A binder for this site on SdhE, an FAD assembly factor from Parvibaculaceae, faced a mixed chemical problem. Nonpolar side chains lay among charged ones on the target's helices, next to a loop with backbone groups available for hydrogen bonding. Covering the nonpolar surface could release ordered water, but any polar group buried along with it would need a new partner.

Target sequence: MTDNTPSYESSTLDDDARRRRIKFRAWHRGIKENDLILGTFADAYVEDLTTDDLTDFEQLMEAPDQDVYGWISNTKPVPDNYKTNLMTRLQSHIVPARTRLER

Starting design, an 80-residue minibinder: SRLEELLRVLAPLVDANIAYFKENGIEDTEEIYRRIANIFEPIITQYIKHIIPGLSEEEMRDFFARFRAMLRERLAAFNQ

Predicted structure:
């Protein structure tokens, strides 16, 4: 019943099922912090993510939840294989951009 | 309650943002308050809609008042 997504971006039916699975996985993490961060991010943005972003999201959700939390919250350095556009967007979702702040 | 759990989850994220802003040269408490509220209030709205979809407008307002009070308490503690 979600087959009529009004969007200027098109997606295939396979992509729609993939995006629904990503949202489900994002809301069902091993720690509540990641439910909040990943779940709300997925609900807000998963329809706008590129295919590469979806792949990176799926890969990220295979990592241990405590590591994911540390990377997104900027309390741990992000490993090179997770330094993706998706990671940047996740960090901006709950922490200010890394860009220098102006008064 | 699920709302109390949400406050407990938000607290360390709030602390991380306070520390971030202070480390990056924002020292005005009211500015930090506004920046953190702008980050989290939309996220809280989305979370509540997903986890507690029957929450009334009054209950939502009461939760945001509690969140803002917690934010102010944490800002004050950082200044100690």
């Amino acid at each position: 019943m979600t087959d009529n997504t009004p969007s200027y971006e098109s997606s295939t039916l396979d992509d729609d099922a993939r995006r629904r699975r990503i949202k489900f996985r994002a809301w069902h993490r091993g720690i509540k912090e990641n439910d909040l961060i990943l779940g709300t991010f997925a609900d807000a943005y998963v329809e706008d993510l590129t295919t590469d972003d979806l792949t990176d999201f799926e890969q990220l959700m295979e990592a241990p939840d405590q590591d994911v939390y540390g990377w997104i919250s900027n309390t741990k350095p992000v490993p090179d294989n997770y330094k993706t556009n998706l990671m940047t967007r996740l960090q901006s979702h709950i922490v200010p951009a890394r860009t220098r702040l102006e008064r | 309650s699920r709302l109390e759990e949400l406050l407990r989850v938000l607290a360390p994220l709030v602390d991380a943002n306070i520390a971030y802003f202070k480390e990056n040269g924002i020292e005005d408490t009211e500015e930090i308050y506004r920046r953190i509220a702008n980050i989290f209030e939309p996220i809280i709205t989305q979370y509540i809609k997903h986890i507690i979809p029957g929450l009334s407008e009054e209950e939502m307002r009461d939760f945001f008042a509690r969140f803002r009070a917690m934010l102010r308490e944490r800002l004050a503690a950082f200044n100690q």

All structures and outcomes here came from computation, and none was checked by experiment. Every swap was made in the binder, and each mutant was built on the running best and compared with it.

## Mutant 1: E5K and Y47H

Together, E5K and Y47H were predicted to weaken binding greatly. E5, in the binder's first helix, had rested against target K32, and Y47, in the second, against target W27 and L36. The mutant could not be placed reliably. Charge repulsion and a smaller ring were both plausible causes, and the starting design was kept.

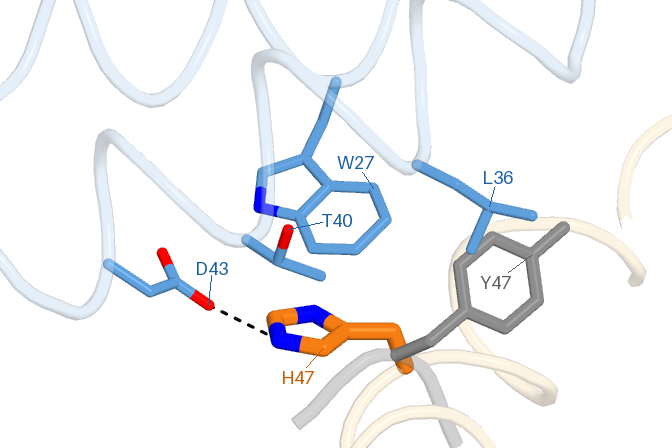
Y47H near target W27, L36, T40 and D43, with the old side chain gray, the new one orange and target residues blue. The close-ups each come from a single predicted structure, whose polar contacts are dashed; the text counts only contacts that most of the models share.

## Mutant 2: Y20V and I39Q

Y20V with I39Q was expected to help. In the first helix, Y20 had covered target P96 and hydrogen-bonded to the A97 backbone, whereas valine only grazed V95 and P96. In the second, I39 had lain against target I94 and P96; glutamine kept P96 and bonded to the H93 backbone. Binder L13 and F40 also reached I94. The gain could not be assigned to either swap, and the pair became the running best.

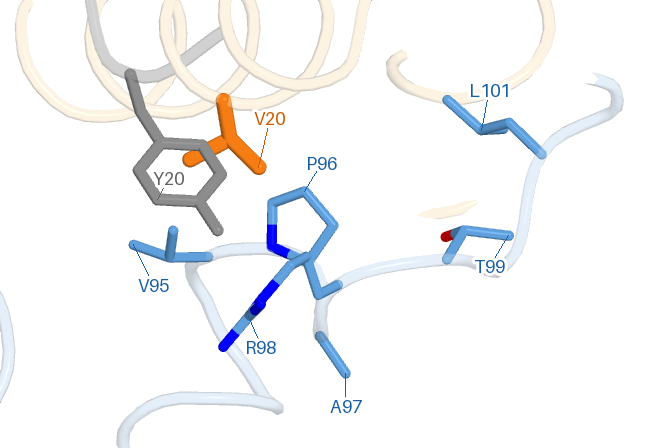
Y20V beside the target loop from V95 to L101.

## Mutant 3: Q46T

Predicted affinity increased with Q46T. In the running best, this second-helix glutamine only skimmed target W27, T40 and D43. Threonine settled against T40 and D43, perhaps because a short, branched side chain gives up less freedom on binding. The swap was carried forward.

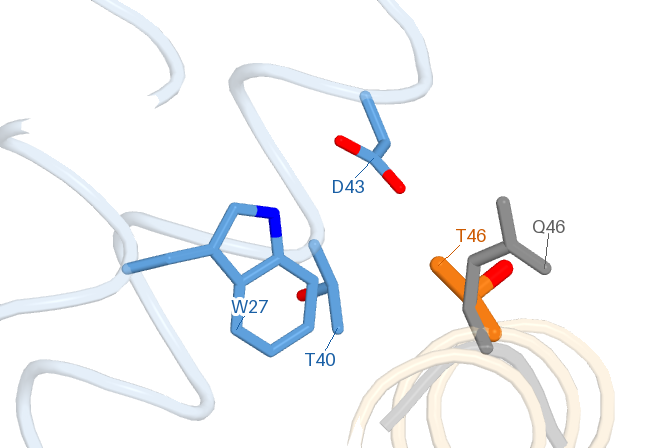
Q46T with target W27, T40 and D43.

## Mutant 4: H50Y and I51T

H50Y and I51T brought a large predicted loss. Both second-helix positions touched target W27 before and after, so the contacts did not explain it. Tyrosine might have fitted poorly, or threonine might have covered the indole ring less well.

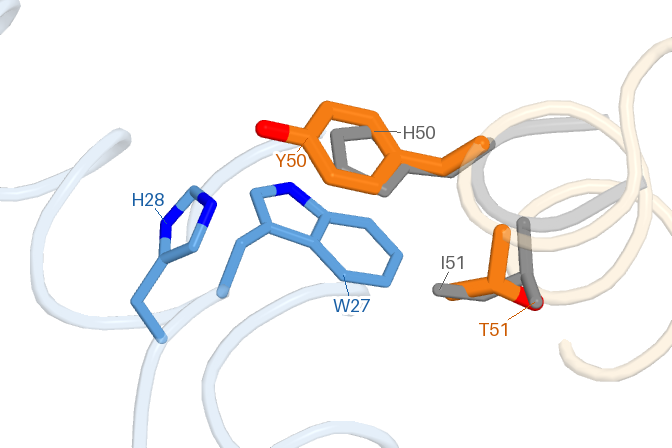
H50Y and I51T beside target W27 and H28.

## Mutant 5: Y47D

Y47D alone was expected to hurt badly. Tyrosine had leaned on target W27 and L36, and with aspartate no dependable binding arrangement emerged. A small carboxylate probably could not replace the ring's broad surface, and would be costly to strip of water there.

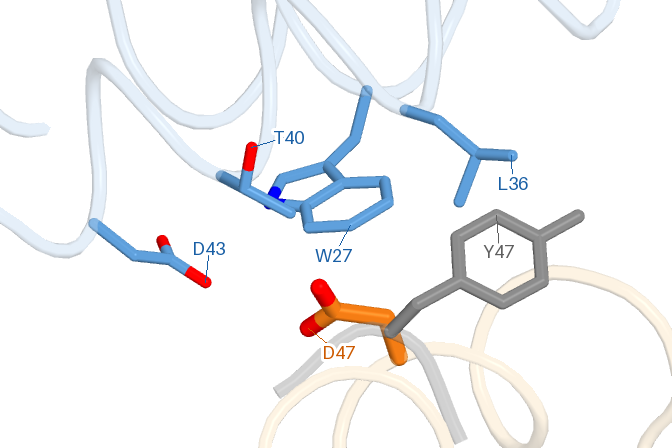
Y47D with target W27, L36, T40 and D43.

## Mutant 6: A16E and N17D

Predicted affinity fell sharply with A16E and N17D in the first helix. Alanine had lacked a steady partner, while glutamate touched target V95 and formed a salt bridge with R98. Aspartate traded N17's hydrogen bond to the target I94 backbone for one to A97. Binder F40 and I43 meanwhile lost target I94 and L36, respectively, so the new polar contacts may have come at the expense of nonpolar packing.

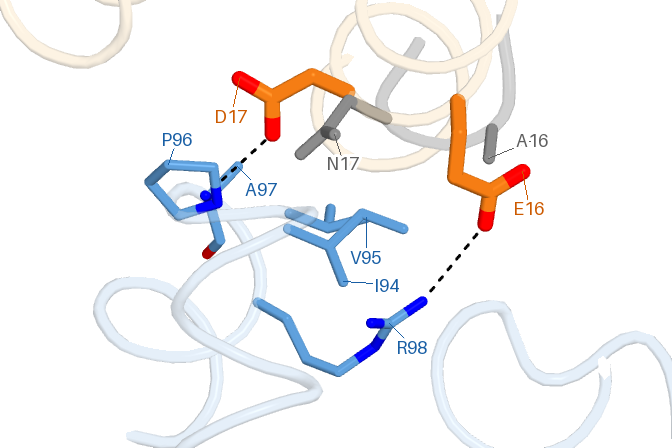
A16E and N17D along target residues I94 to R98.

## Mutant 7: F21Y and Y47V

The combination of F21Y and Y47V was predicted to weaken binding severely. First-helix F21 had touched target L101, and Y47 had covered W27 and L36, but the mutant's placement was uncertain. Removing the ring at 47 might have been enough, leaving the effect of F21Y unknown.

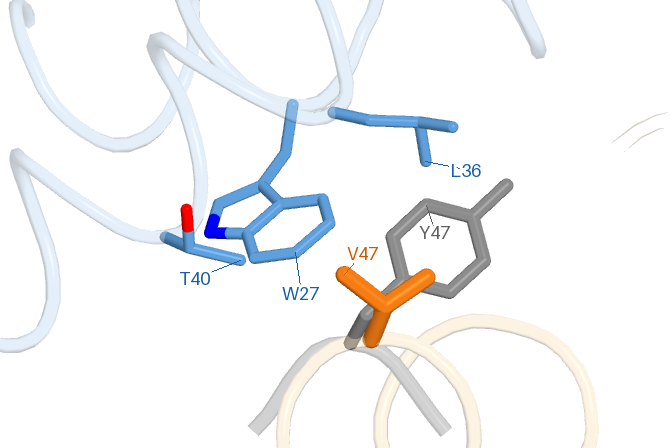
Y47V near target W27, L36 and T40.

## Mutant 8: E5L

E5L gave a predicted loss. In the running best, E5 both touched target K32 and formed a salt bridge with it. Leucine preserved the touch but could not pair with the charge, which likely explained the decrease.

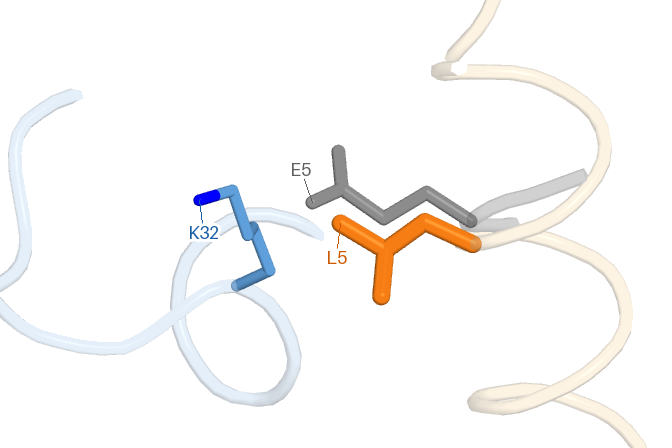
E5L opposite target K32.

## Mutant 9: L10E and I26V

L10E with I26V was expected to hurt greatly. First-helix L10 had only brushed target L36, as loop residue I26 had L101, yet the mutant could not be positioned with confidence. Such light contacts explained little; a charge at position 10 might have disturbed the binder's own packing.

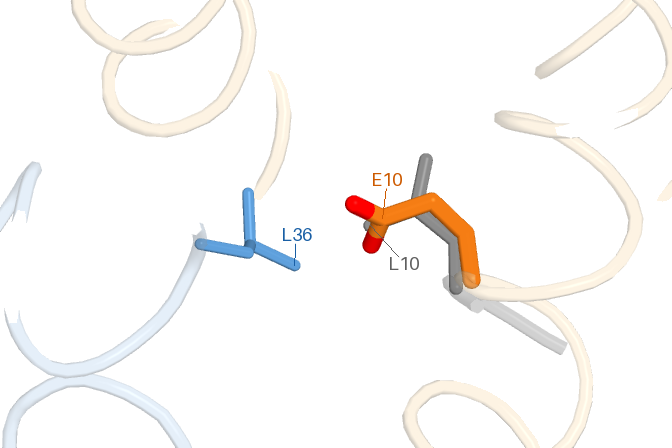
L10E near target L36, with the mutant laid onto the earlier design's pose.

## Mutant 10: Q39N and I43W

Q39N and I43W lowered predicted affinity steeply. The shorter asparagine touched target P96 but lacked glutamine's hydrogen bonds to the S92 and H93 backbone. One helical turn away, tryptophan kept isoleucine's target partners L36, T40 and H93, adding I94 and a bond to the H93 backbone. Binder L13 lost I94. Either the shortened amide or crowding by the large ring could have been responsible.

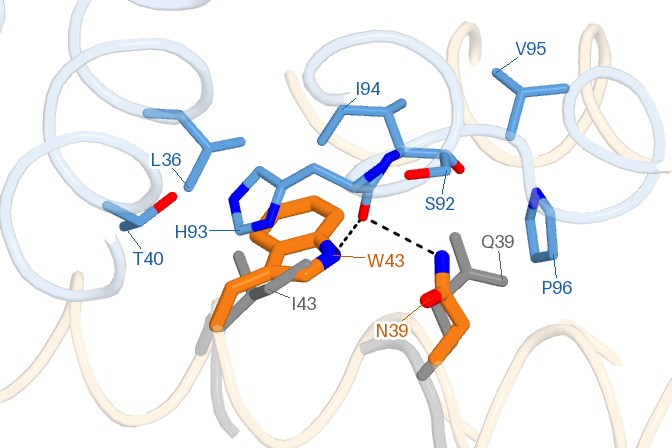
Q39N and I43W with target L36, T40 and S92 to P96.

## Mutant 11: A16M and T46F

A16M with T46F was predicted to weaken binding. Methionine reached target S73, where alanine had no regular contact, and phenylalanine added target A44 to threonine's T40 and D43. Binder L13, however, lost target I94. The extra bulk may have shifted the binder unfavorably.

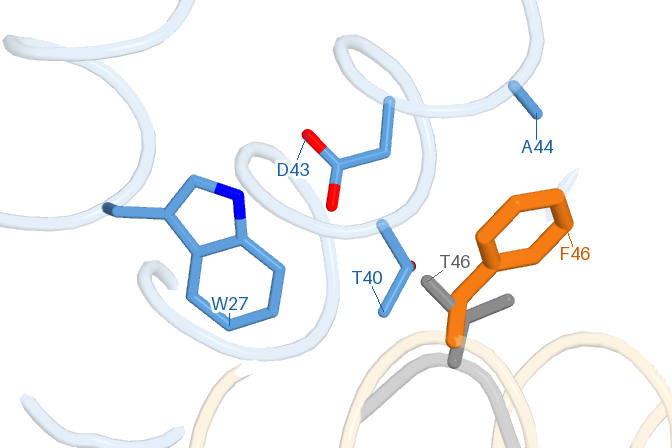
T46F with target W27, T40, D43 and A44.

## Mutant 12: F40I and I43V

F40I and I43V, both in the second helix, produced a large predicted loss. F40 had pressed against target I94, which isoleucine hardly reached. Valine retained I43's target partners L36, T40 and H93. Shrinking both side chains probably loosened the nonpolar packing.

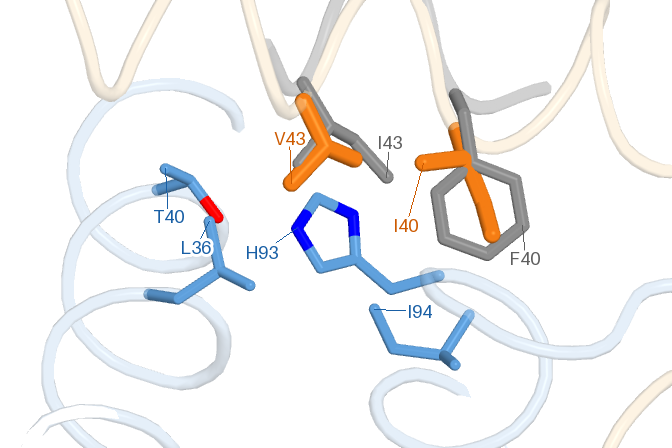
F40I and I43V facing target L36, T40, H93 and I94.

## Mutant 13: L6V and L13Q

With L6V and L13Q, predicted affinity decreased sharply. In the first helix, valine lost L6's faint contact with target L36. L13 had lain against target Y69 and I94; glutamine kept I94 and hydrogen-bonded to Y69. Binder Q39 lost its bond to target H93, and binder I51 left W27. The new hydrogen bond may not have repaid the cost of placing an amide in nonpolar surroundings.

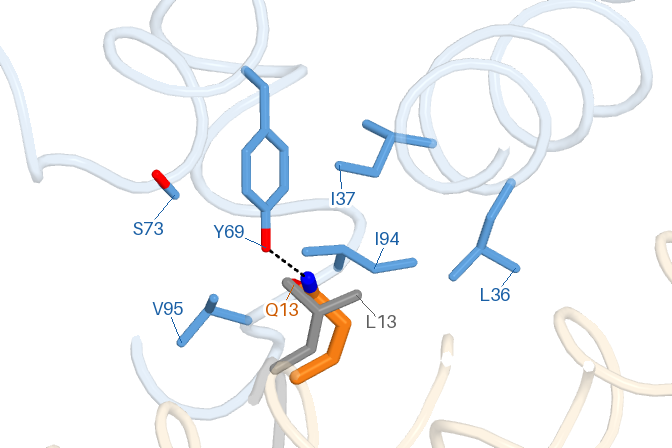
L13Q among target L36, I37, Y69, S73, I94 and V95.

## Mutant 14: I43V

I43V alone was expected to hurt. Valine held target T40 and gained I94 but lost L36 and H93, while binder L13 slipped off I94. Isoleucine's extra carbon seemed to improve the fit. The decrease was milder than in mutant 12, suggesting that F40I had added a cost there.

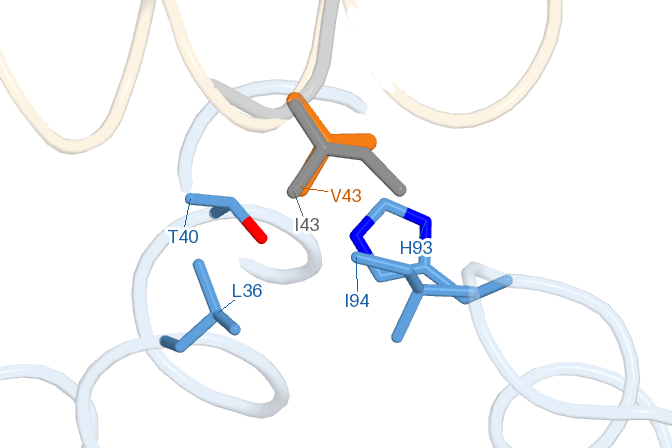
I43V with target L36, T40, H93 and I94.

## Mutant 15: Y47I

Y47I caused a severe predicted loss. Tyrosine's packing against target W27 and L36 gave way to an uncertain placement, as it had with histidine, aspartate and valine. Being nonpolar was apparently insufficient; the position seemed to need tyrosine's size and flat shape, and possibly its hydroxyl.

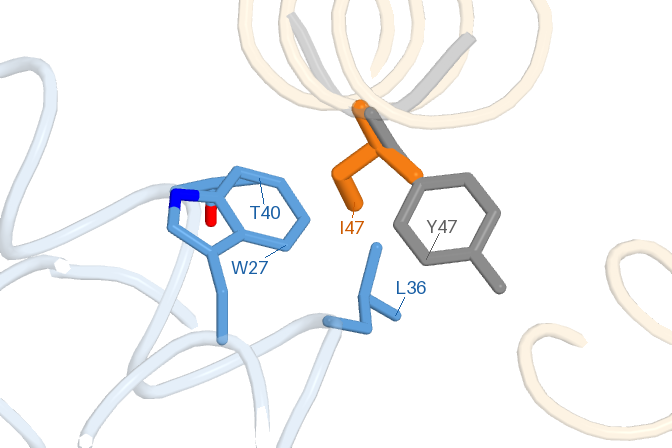
Y47I near target W27, L36 and T40, with the mutant laid onto the earlier design's pose.

## Mutant 16: F21H and I51K

F21H with I51K was predicted to strengthen binding. Histidine touched target P96 instead of L101. Lysine kept isoleucine's contact with target W27, bonded to its backbone and formed a salt bridge with D35, an apparently good use of a long carbon chain with a charged tip. Binder E23 also paired with target R98, and binder N24 bonded to T99. Neither swap was tested alone, and both entered the running best.

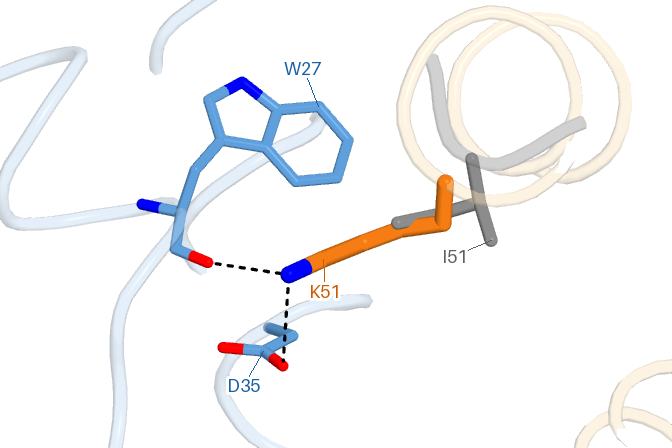
I51K with target W27 and D35.

## Mutant 17: V9I and N24Q

V9I and N24Q left predicted affinity essentially unchanged. In the first helix, isoleucine added target K32 to valine's E33 and L36. Glutamine kept N24's hydrogen bond to the target A97 backbone but lost its contacts with R98 and T99. Gains and losses may have cancelled, and the running best stayed.

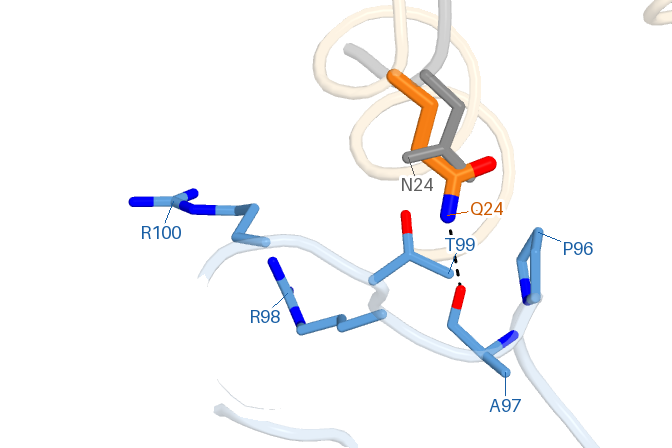
N24Q along target residues P96 to R100.

## Mutant 18: V20I and I43E

V20I with I43E was expected to hurt substantially. Isoleucine at 20 kept target P96 and R98 but lost V95, and glutamate at 43 kept target T40 and H93 but lost L36. A charge in this partly nonpolar spot was a plausible cause, though V20I might have contributed.

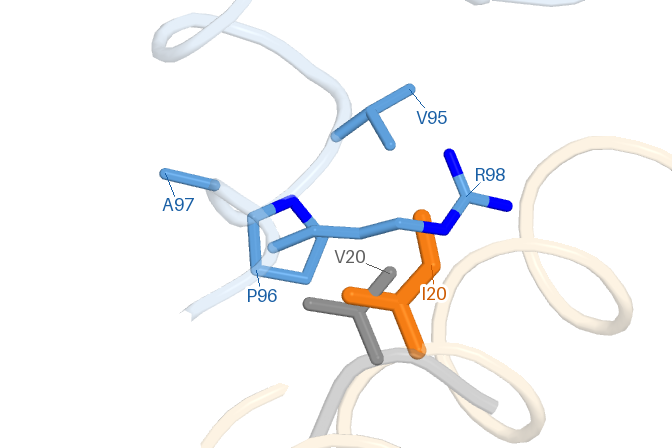
V20I beside target V95, P96, A97 and R98.

## What the target asked of a binder

The best design overall was mutant 16, carrying Y20V, F21H, I39Q, Q46T and I51K. Its interface was modelled with confidence, and its predicted affinity was far above that of the starting design.

Final sequence: SRLEELLRVLAPLVDANIAVHKENGIEDTEEIYRRIANQFEPIITTYIKHKIPGLSEEEMRDFFARFRAMLRERLAAFNQ

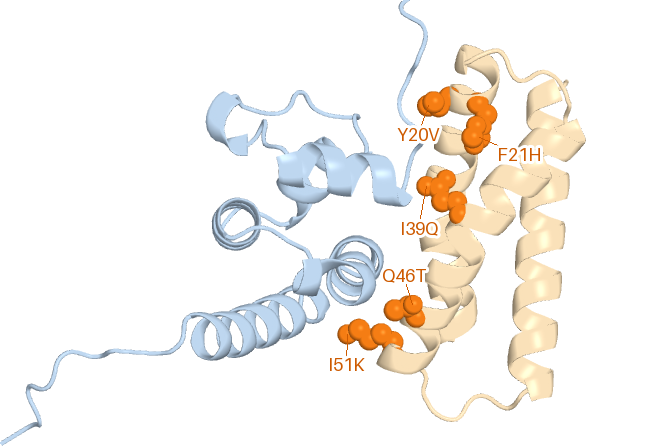
The whole final complex, with the target pale blue, the binder pale orange and side chains that differ from the start as orange spheres.

The predictions favored a nonpolar center on the binder, with tyrosine at 47 against target W27 and L36, and isoleucine at 43 against L36, T40 and H93. Beside it, they favored compact threonine at 46 and glutamate at 5, opposite target K32.

Evidence from paired swaps was less direct. It supported phenylalanine at 40 and leucine at 13 near target I94, glutamine at 39 for the H93 backbone, and lysine at 51 spanning W27 and D35. Toward the target loop, the best design placed valine at 20 and histidine at 21 against P96, glutamate at 23 by R98, and asparagines at 17 and 24 along the backbone.

The predictions disfavored smaller side chains at 47 or 43 and loss of the acid at 5. More tentatively, they argued against polar replacements at 10, 13 and 43, acids at 16 and 17, and large rings at 43 or 46. New polar contacts were best sought where they left the nonpolar center intact.